The target is a diguanylate cyclase from the Vibrio harveyi group, possibly a single domain of it: MALILLDVDFFKPFNDNYGHIEGDRCLQALANQLKVTFSRSGEYVGRYGGEEFVILLGGTDANGAEKEAERIHKAILCLEYKHEYSSIESFVTVSQGVFVFQATGKENIADLYATADRALYTSKSRGRNTYTVVNAS

The starting design is a 66-residue minibinder: SKKAVVFAYGVVSLEELKRLLEKGLIDDFTVIVAFDSDDPEEKERVFSILEEIFEIYKKLKEEKEQ

Computed backbone of the complex, before any changes:
Amino acid sequence: MALILLDVDFFKPFNDNYGHIEGDRCLQALANQLKVTFSRSGEYVGRYGGEEFVILLGGTDANGAEKEAERIHKAILCLEYKHEYSSIESFVTVSQGVFVFQATGKENIADLYATADRALYTSKSRGRNTYTVVNAS
Amino acid sequence: SKKAVVFAYGVVSLEELKRLLEKGLIDDFTVIVAFDSDDPEEKERVFSILEEIFEIYKKLKEEKEQ
Repeated sequence: MALILLDVDFFKPFNDNYGHIEGDRCLQALANQLKVTFSRSGEYVGRYGGEEFVILLGGTDANGAEKEAERIHKAILCLEYKHEYSSIESFVTVSQGVFVFQATGKENIADLYATADRALYTSKSRGRNTYTVVNAS
Repeated sequence: SKKAVVFAYGVVSLEELKRLLEKGLIDDFTVIVAFDSDDPEEKERVFSILEEIFEIYKKLKEEKEQ
């Protein structure tokens, strides 16, 4: 299994300069792009709120999880969603933390999240617009 | 392989995932949830959703070991 945390790079400057309504439109566009990227059959679309996405991949290994992180990376860039107030690109980018693990049935979700969150922090420290994979399997 | 992508938002999406996994119609899945990580109530709700999915996956994995 893999847990992916995805965060929108420079989203506070986005909202500060374009406004909250445009920020919500951006997050909806990202959610729709993720739906299209992962949609294989009658999937449900929803956004609870906020700027962080948690993605749980069932039945995958490290290679599969990295391929999905790369698909996400490319899919978001392909939107070419304008972000003039990003420090790194002309378009909206995301950073990802990827934690690959074997499901034993004894996992604590908060611990899995914390590990993926550290991987996400590493991606941000490396210059954003990337992903970092941590493999415990 | 039988894969499905589910955007978990509320109970209805989780119930469909449960049904598909329990019926053996899928053996792989993706769940995507967007939330405000700075909002403790949203974070707690998201963790509850993920815990339910782990319980389903654990049950199915135990059945496959038989």

The binder's second strand pairs with the target's sheet along target residues Glu51 to Gly58. On one side, the binder's first strand meets target Leu34, Lys35, Phe38 and the loop from Gly46 to Tyr48. On the other, its second helix lies against target Met1, Phe101, Ile109 and Tyr113. All structures and outcomes are computed, with no laboratory measurement behind them. Each candidate mutates the reference, the best binder so far, and is ranked against it.

## Candidate 1: positions 32 and 51

Ile32→Glu/Glu51→Arg replaces a strand residue packed against target Leu34, Phe38 and Ile55, and a helix residue touching target Ile109. The candidate ranks lower and is set aside. No reliable bound arrangement emerges. Burying a carboxylate among hydrophobic side chains is a plausible cause, although the arginine may contribute.

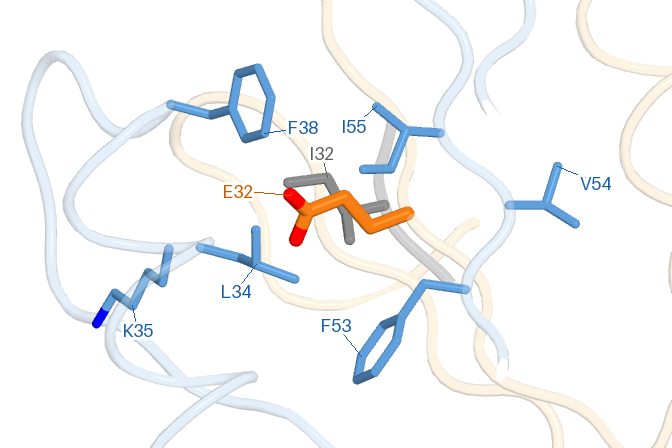
Ile32→Glu near target Leu34, Phe38 and Ile55, with the old side chain gray, the new one orange and target residues blue. Each close-up shows one of several predicted models, with close polar atoms joined by dashes; the text goes by what most predictions agree on, which may be fewer bonds.

## Candidate 2: position 57

Tyr57→Phe removes the hydroxyl from a second-helix ring resting on target Met1. It ranks higher and becomes the reference. Phenylalanine keeps that contact and adds target Ala103, which suggests that this nonpolar spot suits a ring with no polar group to satisfy.

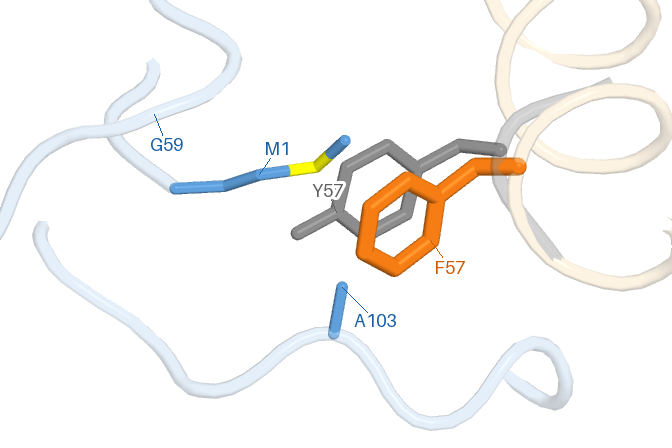
Tyr57→Phe with target Met1, Gly59 and Ala103.

## Candidate 3: positions 35 and 50

In Phe35→Gln/Leu50→Trp, the original phenylalanine pairs its backbone with target Glu52 and lies against Glu52, Val54 and Tyr113, while the leucine touches target Val54, Leu56 and Ile109. This candidate ranks far lower and is dropped. Its placement on the target is too uncertain to read contacts from. Loss of the aromatic ring, crowding by tryptophan, or both could disrupt the hydrophobic cluster around target Val54.

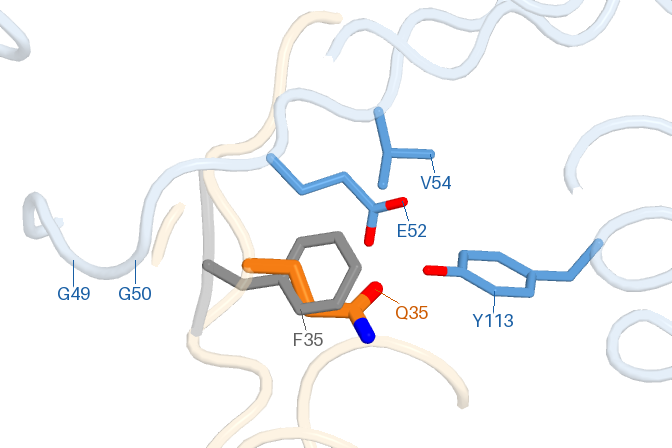
Phe35→Gln with target Glu52, Val54 and Tyr113.

## Candidate 4: position 54

Phe54→Ile shrinks a helix side chain that contacts target Met1, Phe101, Glu107, Ile109 and Leu112. The result ranks higher and is carried forward. Isoleucine touches only target Met1 and Leu56, but binder Glu51 gains a hydrogen bond to the backbone of target Ile109, and binder Phe57 and Lys58 reach target Gly58 and Ala103, respectively. The smaller residue may let the helix settle better, despite some contacts lost elsewhere.

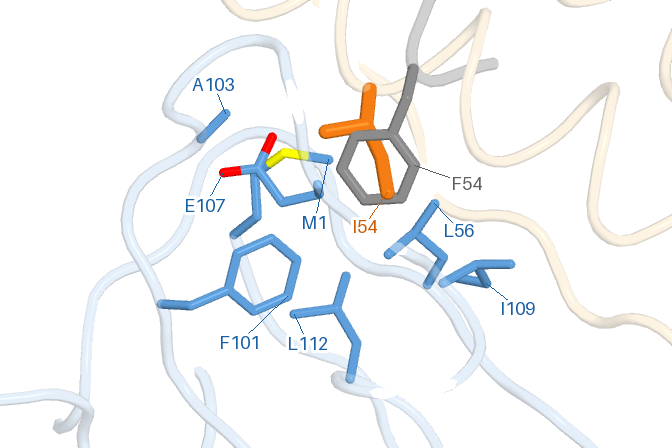
Phe54→Ile with target Met1, Leu56, Phe101, Ile109 and Leu112.

## Candidate 5: positions 28 and 35

Asp28→Asn/Phe35→Asn alters both ends of the pairing strand. Asp28 hydrogen-bonds to the backbone of target Gly59, while Phe35 pairs with target Glu51 and Glu52 and covers Glu52 and Val54. The pair ranks lower, leaving the reference in place. Asn28 preserves its bond, whereas Asn35 retains only the backbone link to target Glu52. As in candidate 3, a polar amide may be a poor substitute for the ring, though neither candidate isolates it.

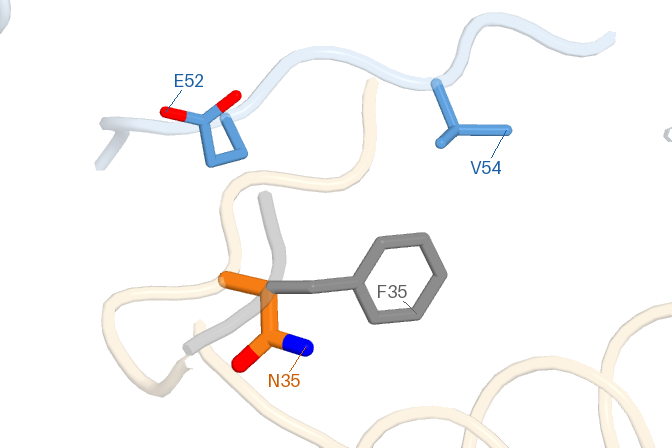
Phe35→Asn with target Glu52 and Val54.

## Candidate 6: position 51

Glu51→Gln neutralizes a helix residue that touches target Ile109 and hydrogen-bonds to its backbone. The ranking is essentially unchanged, so glutamate stays. Glutamine keeps both interactions and adds a bond to the backbone of target Glu107. The negative charge appears dispensable.

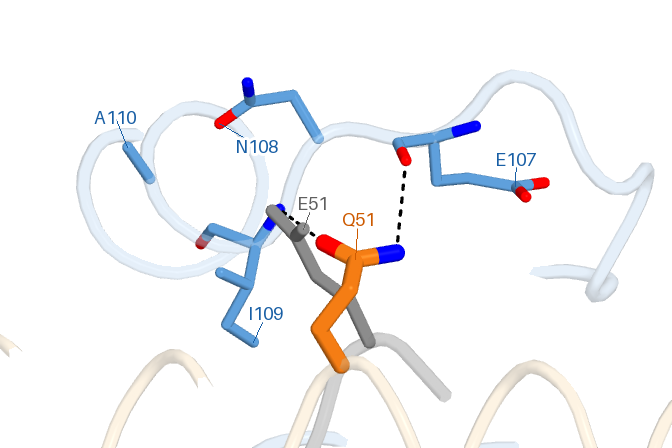
Glu51→Gln with target Glu107, Asn108 and Ile109.

## Candidate 7: position 29

Phe29→Tyr adds a hydroxyl to a strand residue that lies against target Met1, Leu56 and Gly58 and pairs with the Gly58 backbone. It ranks lower and is not kept. Tyrosine loses target Met1 while holding the other contacts. As at position 57, the surroundings of that methionine seem to prefer a wholly nonpolar ring.

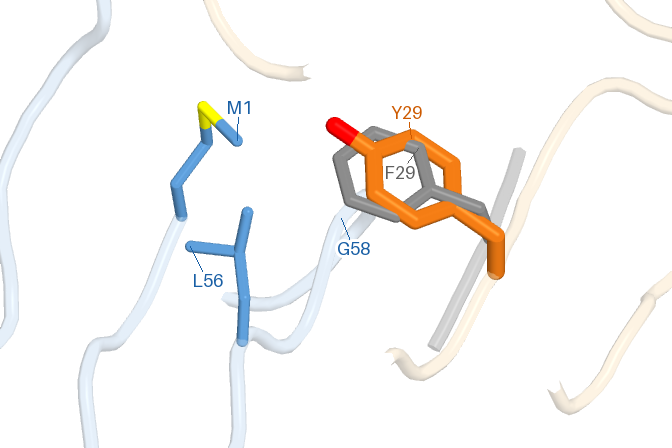
Phe29→Tyr with target Met1, Leu56 and Gly58.

## Candidate 8: position 47

Phe47→Tyr makes the same substitution in the second helix, where the ring meets target Ile109 and Tyr113. The reference holds, as the mutant ranks lower. Tyrosine retains both partners and adds target Ala110, so the contacts do not explain the decline. Partly burying an unpaired hydroxyl is one possibility.

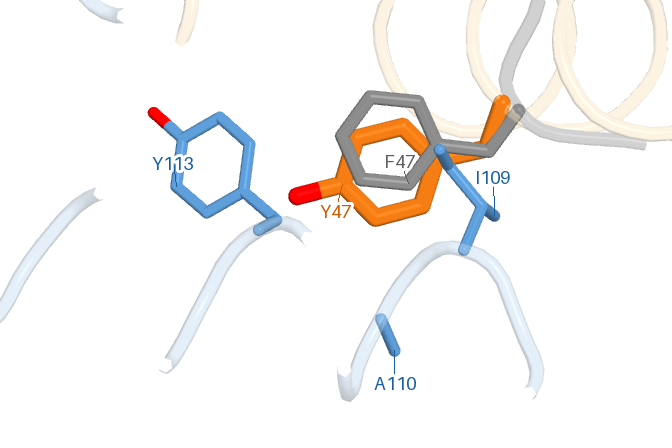
Phe47→Tyr with target Ile109, Ala110 and Tyr113.

## Candidate 9: positions 33 and 58

Val33→Asp/Lys58→Arg changes a strand residue paired through its backbone with target Val54, and a helix residue that lies along target Ala103 to Gly105 and bonds to the Thr104 backbone. The candidate ranks about level and is not adopted. Asp33 preserves the pairing, while Arg58 forms several backbone hydrogen bonds and a salt bridge with target Glu107. Either both changes matter little, or a gain at one offsets a cost at the other.

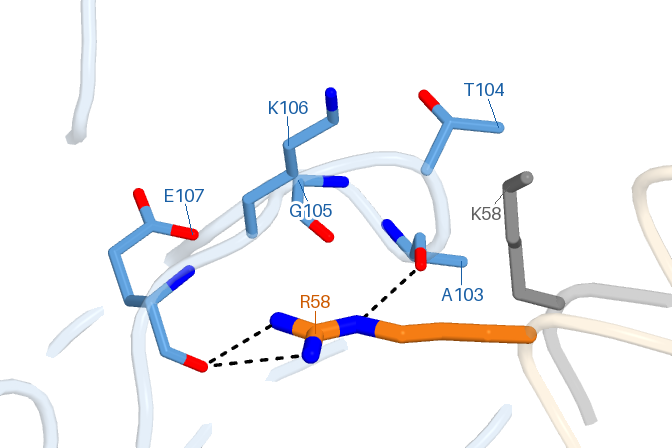
Lys58→Arg with the target loop from Ala103 to Glu107.

## Candidate 10: position 4

Ala4→Asn affects a first-strand residue with no lasting target contact. It ranks lower, and alanine remains. Asparagine finds no partner either, and binder Asp28 loses its bond to target Gly59. The effect is probably indirect, perhaps a disturbance of the binder's own sheet.

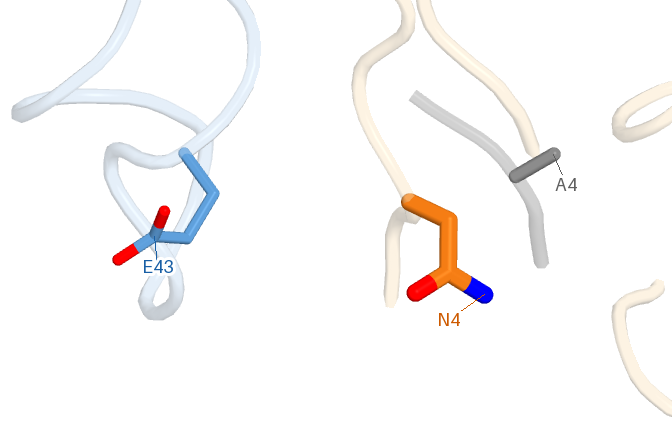
Ala4→Asn with target Glu43.

## Candidate 11: positions 34 and 55

Ala34→Val/Glu55→Lys replaces a strand alanine that only grazes target Tyr48, Gly49, Gly50 and Glu52, and a helix glutamate touching target Gly105. Ranking higher, this pair becomes the reference. Val34 sits against target Gly50 and Phe53, Lys55 keeps the Gly105 contact, and binder Phe7 gains target Ala31. Closer strand packing could help, as could a positive charge near the loop bearing target Glu107, but their shares cannot be separated.

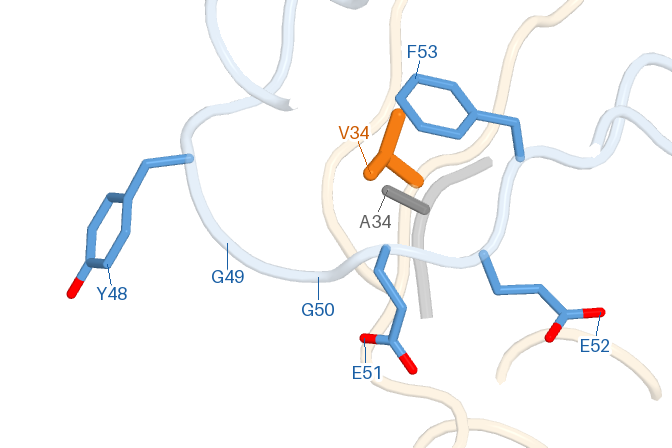
Ala34→Val with target Tyr48, Gly50 and Phe53.

## Candidate 12: positions 32 and 34

Ile32→Met/Val34→Ser exchanges residues that contact target Phe38 and Ile55, and target Gly50 and Phe53, respectively. There is little change in rank, and neither mutation is retained. Methionine adds target Leu34, while serine keeps only target Phe53. Position 32 apparently accepts another hydrophobic shape, and valine at 34 may be inessential, unless methionine compensates for its loss.

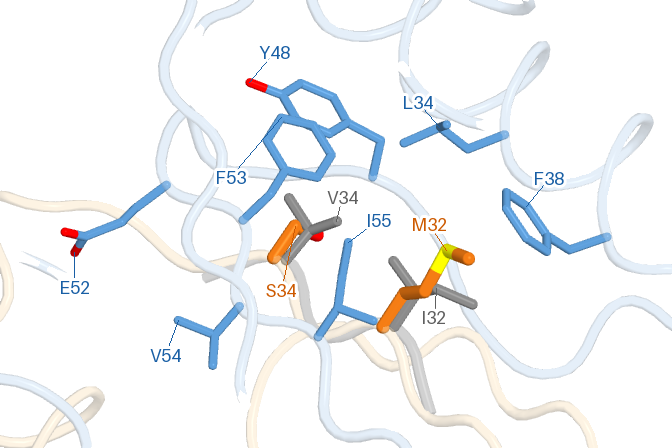
Ile32→Met/Val34→Ser with target Leu34, Phe38, Phe53 and Ile55.

## Candidate 13: position 20

Leu20→Gln makes a first-helix residue polar at a position without a persistent target partner. It ranks about the same and is left behind. Glutamine also stays clear of the target, consistent with a position outside the interface.

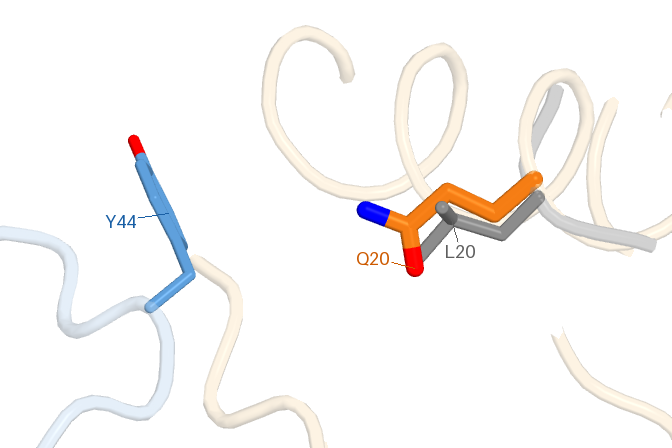
Leu20→Gln with target Tyr44.

## Candidate 14: position 13

Ser13→Pro changes another first-helix residue that makes no regular contact. The candidate ranks alongside the reference, which is retained. Proline likewise gains no partner, and is probably tolerated because it lies near the start of the helix.

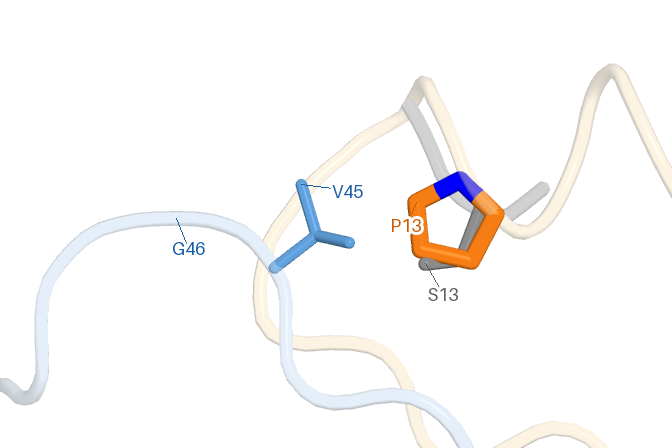
Ser13→Pro with target Val45 and Gly46.

## Candidate 15: positions 6 and 32

Val6→Phe/Ile32→Leu enlarges a first-strand residue lacking stable contacts and reshapes the one against target Phe38 and Ile55. Again the rank hardly moves, and the reference stands. Phe6 just brushes target Gly42, while Leu32 trades target Phe38 for Leu34. Hydrophobic character seems to matter more than exact shape at 32.

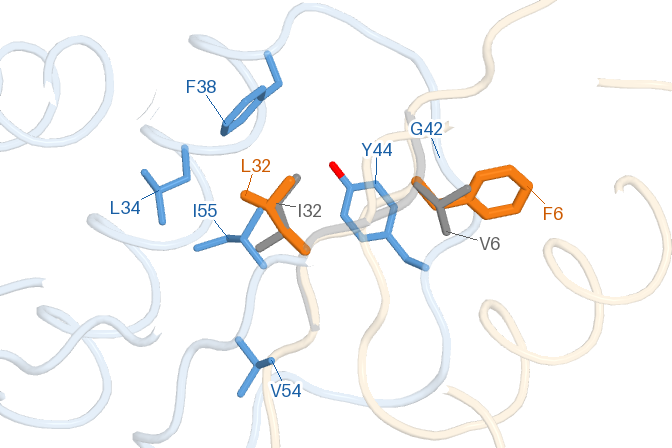
Val6→Phe/Ile32→Leu with target Leu34, Phe38, Gly42 and Ile55.

## Candidate 16: positions 13 and 31

Ser13→Trp/Val31→Ile enlarges both the noncontacting helix serine and a strand valine that touches target Leu56 and pairs with its backbone. The candidate ranks higher and is adopted. Trp13 reaches target Tyr44, and Ile31 keeps both interactions with target Leu56. The new aromatic contact, which proline did not offer, is a plausible source of the gain, but fuller packing by isoleucine could also account for it.

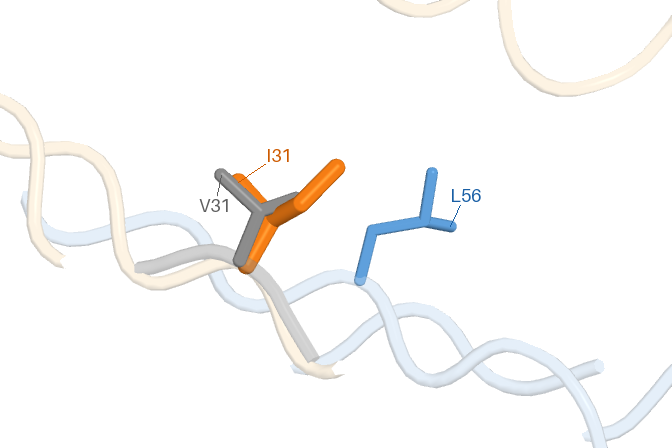
Val31→Ile with target Leu56.

## What the target favors

The best design carries Ser13→Trp/Val31→Ile/Ala34→Val/Phe54→Ile/Glu55→Lys/Tyr57→Phe. It ranks far higher than the start and has a confidently predicted interface, though actual binding is unknown.

Its sequence is: SKKAVVFAYGVVWLEELKRLLEKGLIDDFTIIVVFDSDDPEEKERVFSILEEIIKIFKKLKEEKEQ

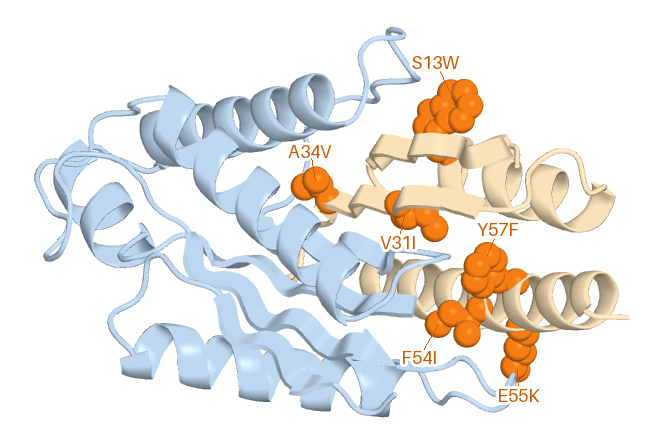
The final complex, with the target pale blue, the binder pale orange and the side chains that differ from the start as orange spheres.

The predictions favor a binder that pairs with the target's sheet through the backbones of binder residues 29, 31, 33 and 35, with hydrophobic packing on either side. Binder position 32 suits isoleucine, leucine or methionine against the target patch of Leu34, Phe38 and Ile55, and position 35 appears to want its ring over target Val54. Around target Met1, the preference is for phenylalanine at binder 29 and 57 and the smaller isoleucine at 54. Phenylalanine is also favored at binder 47, beside target Ile109 and Tyr113.

At the edge, binder positions 51 and 58 suit long polar side chains that can hydrogen-bond to the target's backbone between Ala103 and Ile109. Trp13, Ile31, Val34 and Lys55 in the binder are supported only as pairs of mutations.

The predictions argue against tyrosine at binder 29, 47 or 57 and asparagine at 4. Less certainly, since each came with a second mutation, they disfavor a negative charge at 32, polar amides at 35 and tryptophan at 50. Extra contacts alone do not ensure a higher rank, and the fit of each side chain's size and polarity to its surroundings appears to count for more.